# Varying a nanobody against a Thermococcus protein

The starting design is a nanobody modelled against a largely helical surface of a Nitrosopumilus output domain-containing protein from Thermococcus. The target sequence may be a single domain of that protein.

Target: MMGEEILTILKGRYRFLRSVMDAIELTINRMGEESDPEKVYEIMKNFLGEFPTRRMLQEIADEKGLKIKVRTEEDAIAIIRHLQGL

Starting nanobody: EVQLVESGGGVVQPGGSLRLSCAASGFTFSDYAMNWYRQAAGIERELIAYIDEDGFTDYVDSVKGRFTISRDNSENTMYLQMNSLRAEDTGLYYCARTVGPSGFATKFGDGIDHWGQGTLVTVSS

In silico complex, binder last:
Amino acid sequence: MMGEEILTILKGRYRFLRSVMDAIELTINRMGEESDPEKVYEIMKNFLGEFPTRRMLQEIADEKGLKIKVRTEEDAIAIIRHLQGL
Amino acid sequence: EVQLVESGGGVVQPGGSLRLSCAASGFTFSDYAMNWYRQAAGIERELIAYIDEDGFTDYVDSVKGRFTISRDNSENTMYLQMNSLRAEDTGLYYCARTVGPSGFATKFGDGIDHWGQGTLVTVSS
């Protein structure tokens, strides 16, 4: 899971993203036994777009206090993998 | 009243270049992240380039290395320099303002509160 608390905070901060974030969560949950961070990234990318996905993951990393810049697809996938291990 | 007016579109051969401009008025331009979107025939308008208040830029992979977004806050104008144009770059190009200072925009325009009318770019052999 990407941390329900963090996603709730982001939905509140960016109210206009609530429907898109709900769709992402639903799609990931329908594939819930799927823990492949590359697939989670592709789902996010399909809804948000290439660099908006990296920006969203940067927001999540910042909320978690990680001192990491999310500049590449590899960075984004690594953050997702980290969140899934927690 | 917020206004965004694009210009610079036209017909160009593959490999050619064009420079688009977006003249902004009715708001404090330097406070907003700005975007370029592209709509090809038969598909949805999609985000292609982004520039924030501090000049940080990002691009979709299909235009990275060929297109350069820039802004001149003293002229309230955003630009898109398009080089190495391809037939698939044909479409209507929109200037778009991200909602609120330090906002967030998505692939299909979530987070955009104002759109220009678009300028047509045709890449034709």
């Amino acid at each position: 899971m990407m941390g329900e608390e963090i996603l709730t905070i982001l939905k509140g901060r960016y109210r206009f993203l609530r429907s898109v974030m709900d769709a992402i969560e639903l799609t990931i949950n329908r594939m819930g036994e799927e823990s492949d961070p590359e697939k989670v990234y592709e789902i996010m990318k399909n809804f948000l777009g290439e660099f908006p996905t990296r920006r969203m993951l940067q927001e999540i990393a910042d909320e978690k206090g990680l001192k990491i810049k999310v500049r590449t697809e590899e960075d984004a996938i690594a953050i997702i993998r980290h969140l899934q291990g927690l | 009243e917020v206004q965004l007016v694009e210009s610079g579109g036209g017909v160009v051969q593959p490999g050619g270049s064009l420079r688009l401009s977006c003249a902004a008025s009715g708001f404090t331009f330097s406070d907003y992240a700005m975007n370029w979107y592209r709509q090809a025939a038969g598909i949805e308008r999609e985000l292609i380039a982004y520039i924030d208040e501090d000049g940080f830029t990002d691009y979709v992979d299909s235009v990275k290395g060929r297109f350069t977004i820039s802004r001149d806050n003293s002229e309230n104008t955003m630009y898109l320099q398009m080089n190495s144009l391809r037939a698939e770059d044909t479409g209507l190009y929109y200037c778009a303002r991200t909602v609120g200072p330090s906002g967030f925009a998505t692939k299909f325009g979530d987070g955009i509160d104002h759109w220009g009318q678009g300028t047509l770019v045709t890449v034709s052999s």

Numbering runs sequentially along each chain rather than by an antibody scheme. Nothing here is measured: the structures are predicted, and each outcome is inferred from how a model scores the interface.

The nanobody's framework residues L47 and V60 join Y50 and D58 of CDR2 around target F51. Y50 also hydrogen bonds to target R55, and D58 forms a salt bridge with target R54. Framework D61 touches target E50 and makes a backbone hydrogen bond with it despite their shared charge, while framework K64 lies near the similarly charged target R54.

In CDR3, F104 rests against target Y14, L17, P52, R55 and M56, and T106 meets target L48. Its neighbour K107 forms a backbone-to-backbone hydrogen bond with target L48 and lies against target G49.

Each design is compared with the template, the best sequence so far, beginning with this one. All substitutions are in the nanobody.

## F56D

F56D, in CDR2, is predicted to be advantageous. The phenylalanine has no stable contact, whereas aspartate forms a salt bridge with target R55. Nanobody D58 now pairs with that arginine too, and nanobody Y50 trades its hydrogen bond to it for packing. Placing acids around the positive charge probably explains the gain, and D56 joins the template.

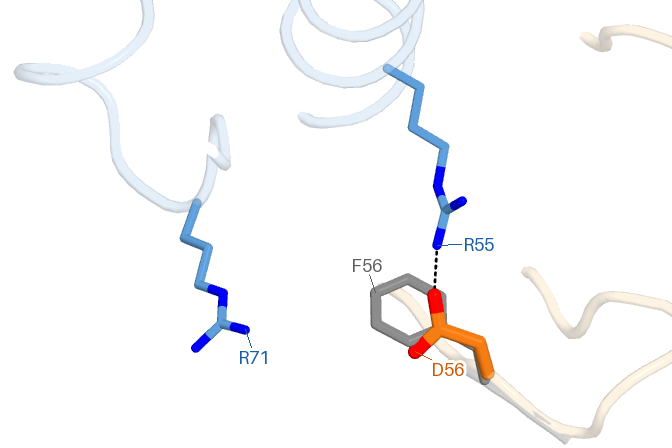
F56D with target R55 and R71, with the old side chain in gray, the new one in orange and target residues in blue. Only one of the repeated predictions is pictured each time, with dashes for its possible hydrogen bonds; only those that persist from model to model count as bonds in the text.

## K107M

K107M, in CDR3, is far inferior by the score. With lysine, this position holds target L48 by the backbone and touches target G49; with methionine, the nanobody cannot be placed reliably. Methionine could make the same backbone bond, so the contacts do not explain the loss. The template keeps K107.

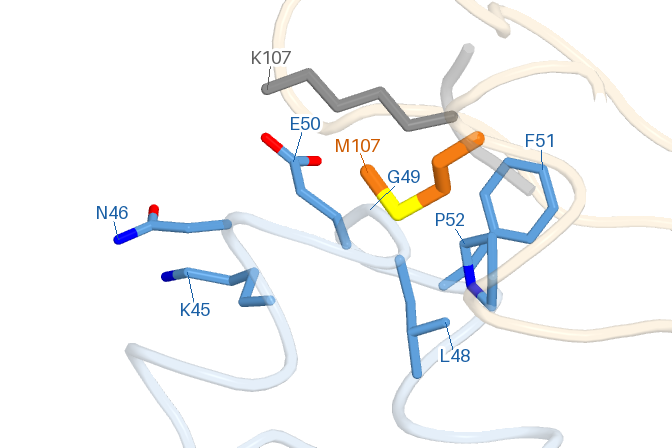
K107M laid onto the template's pose, with target residues including L48, G49 and E50.

## Y50F

Removing a CDR2 hydroxyl with Y50F gives a design that is superior by the score. Both rings lie against target F51 and R55, so the contacts show no clear cause. Possibly the hydroxyl, no longer bonded to R55, is costly to shield from water. F50 is carried forward alongside D56.

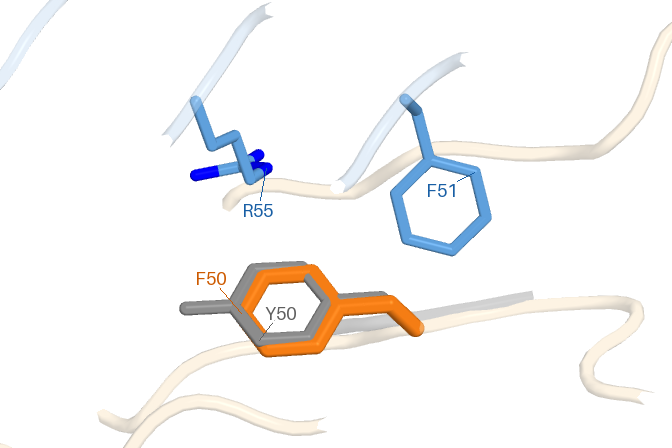
Y50F beside target F51 and R55.

## D110L

The prediction for D110L, in CDR3, is that it is damaging. Aspartate only grazes target L17 and V20, while leucine settles against both. That looks like a good hydrophobic match, so the contacts leave the result unexplained; the aspartate may help shape its own loop. D110 stays.

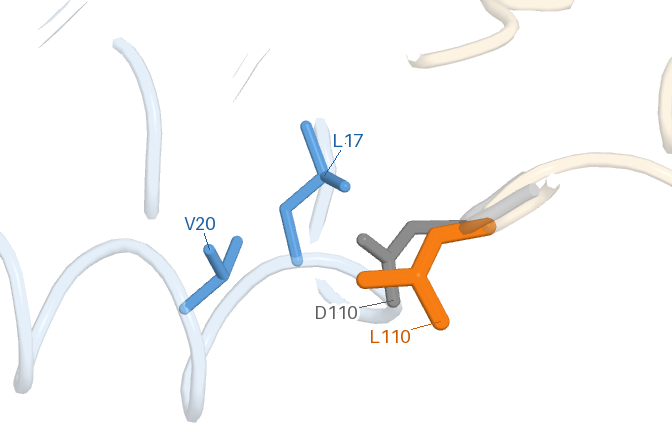
D110L beside target L17 and V20.

## K107Y

K107Y is predicted to be severely damaging. Lysine's contacts with target L48 and G49 give way to an uncertain placement of the whole nanobody. A large ring with a polar tip appears no more suitable here than methionine, and the template is unchanged.

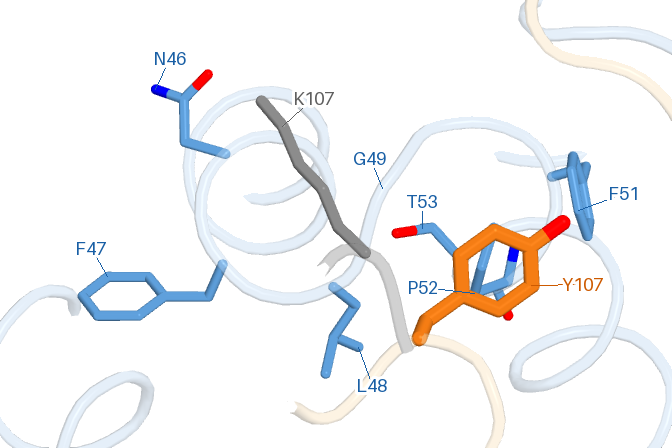
K107Y superimposed on the template's pose, with target residues including F47, L48 and G49.

## V99L

Lengthening a CDR3 side chain with V99L is inferior by the score. Valine touches target F16 in the template, and leucine does the same without finding another partner. The compact, beta-branched valine may simply fit better, and it is retained.

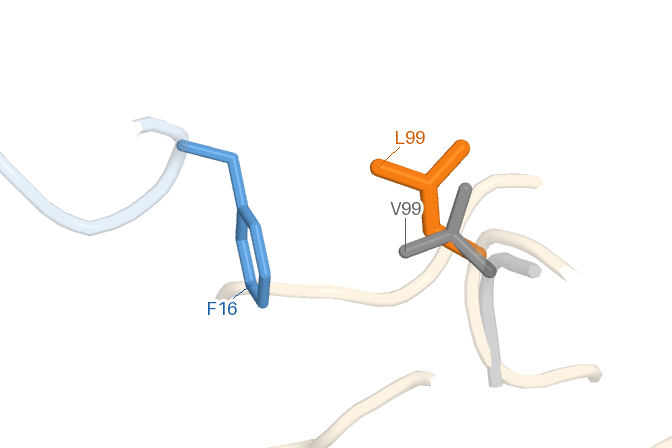
V99L next to target F16.

## F50V

F50V yields a design far inferior by the score. Phenylalanine spans target F51 and R55, but valine reaches only F51. Nanobody D61 regains a backbone hydrogen bond to target E50 without making up the difference. Since tyrosine also reaches the arginine, an aromatic ring's breadth seems to matter here. F50 remains.

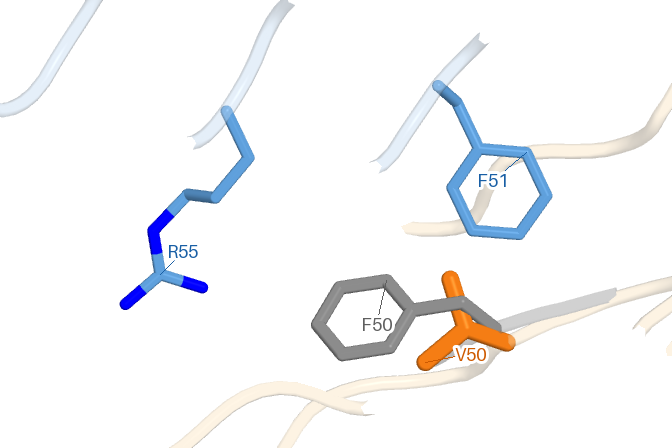
F50V with target F51 and R55.

## G103M

G103M, in CDR3, is predicted to be tolerated, with little change either way. Glycine brushes target Y14, and methionine makes fuller contact with it. The cost of ordering a flexible side chain may cancel that benefit. The template keeps glycine.

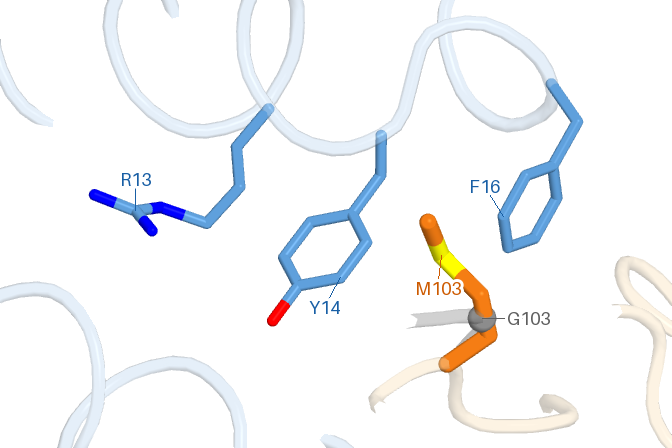
G103M near target R13, Y14 and F16.

## F108Y

Adding a hydroxyl in CDR3 through F108Y is predicted to be damaging. Phenylalanine lightly touches target N46 and F47, and tyrosine keeps only the faint contact with F47. So small a difference explains little, although the hydroxyl might disturb the loop's own packing. F108 is kept.

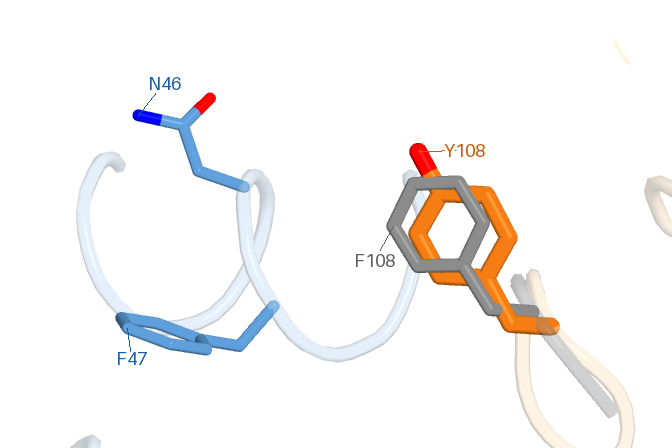
F108Y near target N46 and F47.

## S102H

By the score, S102H is about level with the template. Serine and histidine both merely skim target Y14, suggesting that this CDR3 position lies at the rim of the interface. The substitution is not adopted.

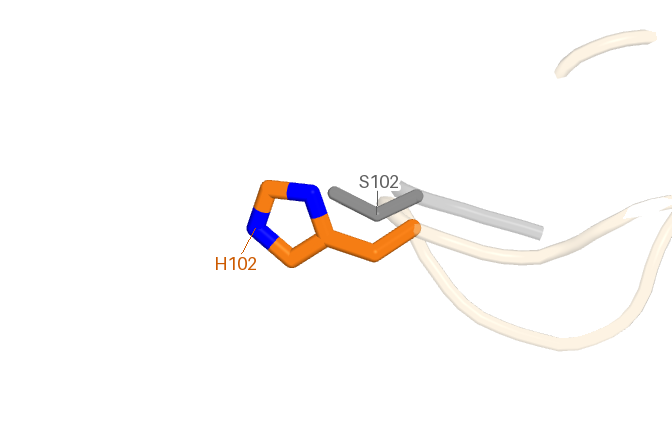
S102H, with no target residue close enough to draw.

## F104M

F104M, in CDR3, is predicted to be advantageous. Methionine keeps the contacts with target Y14, R55 and M56 but gives up those with L17 and P52, while nanobody K107 gains packing against target L48. A flexible hydrophobic chain may fit this patch more comfortably than a rigid ring, even with fewer partners. M104 enters the template with F50 and D56.

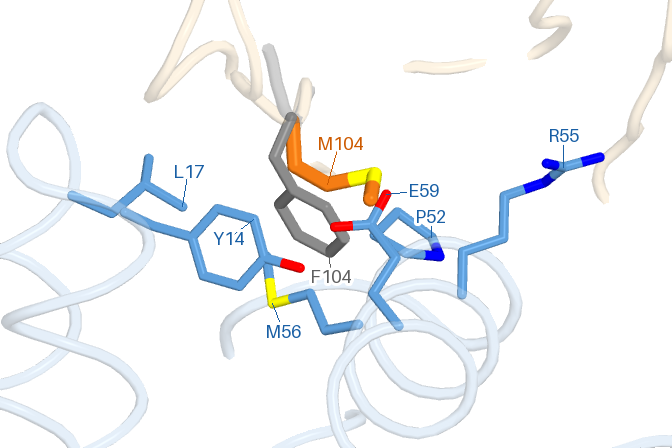
F104M among target Y14, L17, P52, R55, M56 and E59.

## D56F

Restoring the starting residue with D56F is far inferior by the score. The salt bridge to target R55 becomes a glancing touch, and nanobody D58 loses its bridge to that arginine too. Like charges also draw together again, with nanobody D61 near target E50 and nanobody K64 near target R54. D56 appears to organize the surrounding charges, and it stays.

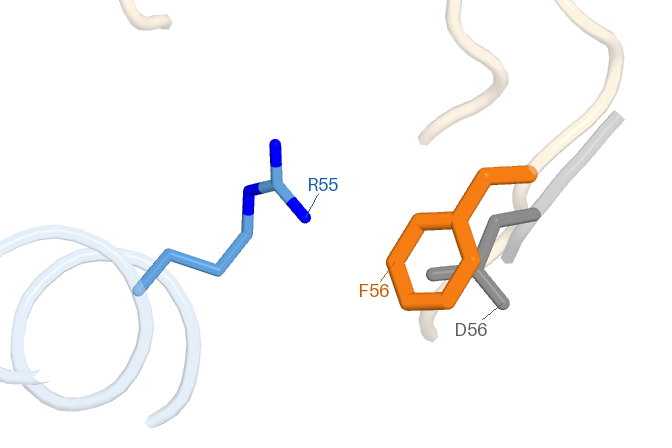
D56F beside target R55.

## S102N

S102N is predicted to be neutral. Asparagine, like serine in this template, makes only marginal contact with target R13 and Y14. Nanobody K107 loses its packing against target L48 at no evident cost. With nothing gained, serine remains.

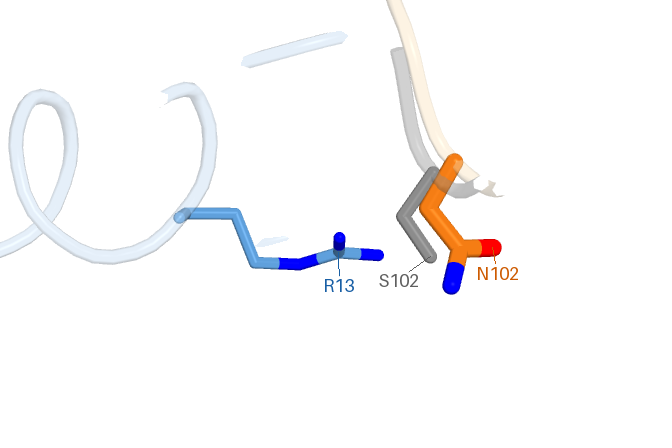
S102N near target R13.

## D58A

Trimming a CDR2 acid with D58A is predicted to be highly damaging. Aspartate lies against target F51 and R55 and forms salt bridges with target R54 and R55, whereas alanine retains only the F51 contact. The bridge from nanobody D56 to R55 also disappears, suggesting that the two acids support each other. The template keeps D58.

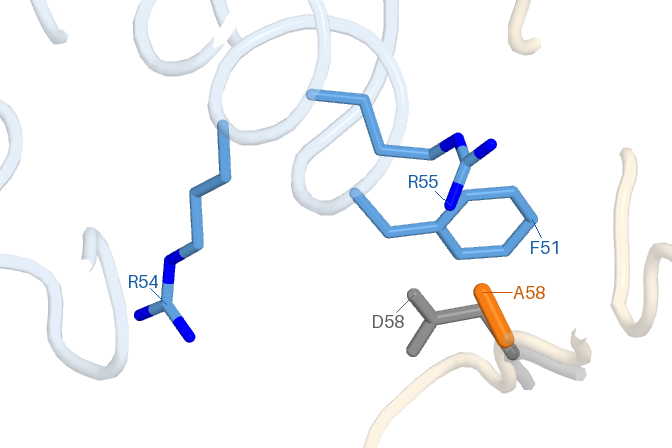
D58A with target F51, R54 and R55.

## M104G

The M104G design is far inferior by the score. Without a side chain, the position loses target Y14, R55 and M56. The nanobody shifts, and its K107 no longer packs against target L48. Hydrophobic bulk here, which phenylalanine and methionine both supply, probably anchors CDR3. M104 is retained.

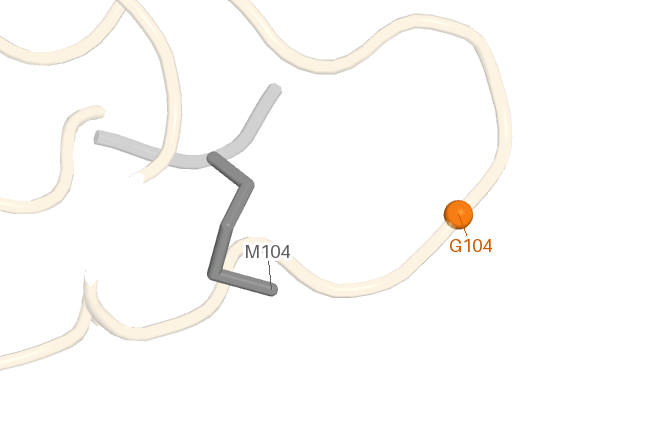
M104G with the template laid onto the new pose and no target residue near enough to draw.

## D58W

D58W is predicted to be severely damaging. Tryptophan touches target F51 but cannot replace the salt bridges to target R54 and R55. Nanobody D56 also loses its bridge, and nanobody L47 parts from target F51 and P52. Since small and large uncharged residues both fare badly, charge is the likely requirement. D58 stays.

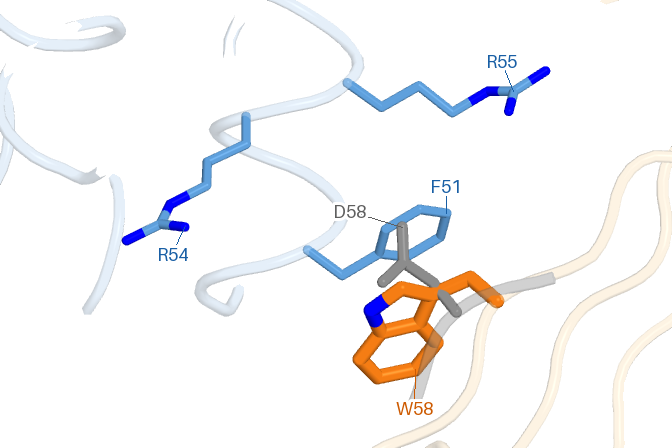
D58W with target F51, R54 and R55.

## K107F

K107F is far inferior by the score. Lysine bonds to the backbone of target L48 and packs against L48 and G49, but phenylalanine leaves no dependable pose to inspect. Every replacement tried here removes the positive charge, which may matter in a way the contacts do not reveal. Lysine is kept.

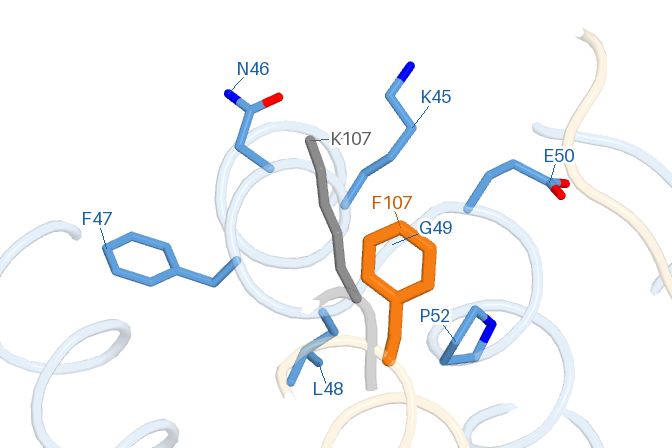
K107F overlaid on the template's pose, with target residues including L48, G49 and E50.

## F56D+Y50F+F104M

The best design of the series carries F56D+Y50F+F104M. It is far superior to the start by the score, and its interface is predicted with confidence.

Final nanobody: EVQLVESGGGVVQPGGSLRLSCAASGFTFSDYAMNWYRQAAGIERELIAFIDEDGDTDYVDSVKGRFTISRDNSENTMYLQMNSLRAEDTGLYYCARTVGPSGMATKFGDGIDHWGQGTLVTVSS

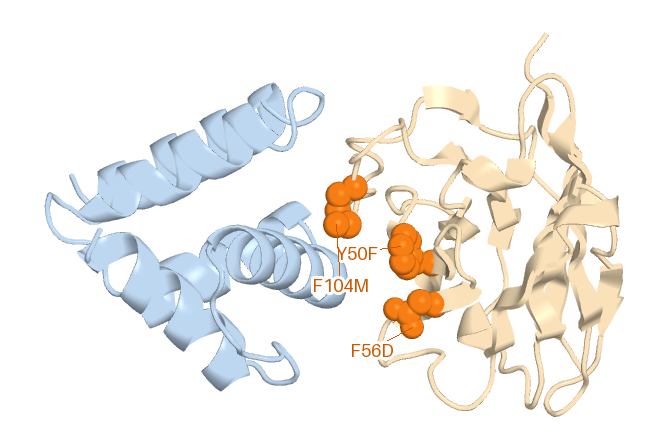
The whole final complex, with the target in pale blue, the nanobody in pale orange and the side chains changed by F56D+Y50F+F104M as orange spheres.

## What this target wants from a binder

The predictions favor an acidic CDR2 facing the target's arginines, with D56 paired to target R55 and D58 to both R54 and R55. Beside them, nanobody position 50 does best with an aromatic ring, phenylalanine ahead of tyrosine, across target F51 and R55. Framework L47 and V60, which are not varied here, complete the packing around F51.

In CDR3, the predictions favor flexible, hydrophobic methionine at 104 against target Y14, R55 and M56, lysine at 107 beside target L48 and G49, and valine over leucine at 99 against target F16. Nanobody positions 102 and 103 accept the substitutions tried without benefit.

The changes to avoid most in the nanobody are removing the acid at 56 or 58, sharply shrinking 50 or 104, and putting methionine or an aromatic residue at 107. F108Y and D110L are also disfavored, the latter showing that added hydrophobic contact need not improve predicted binding.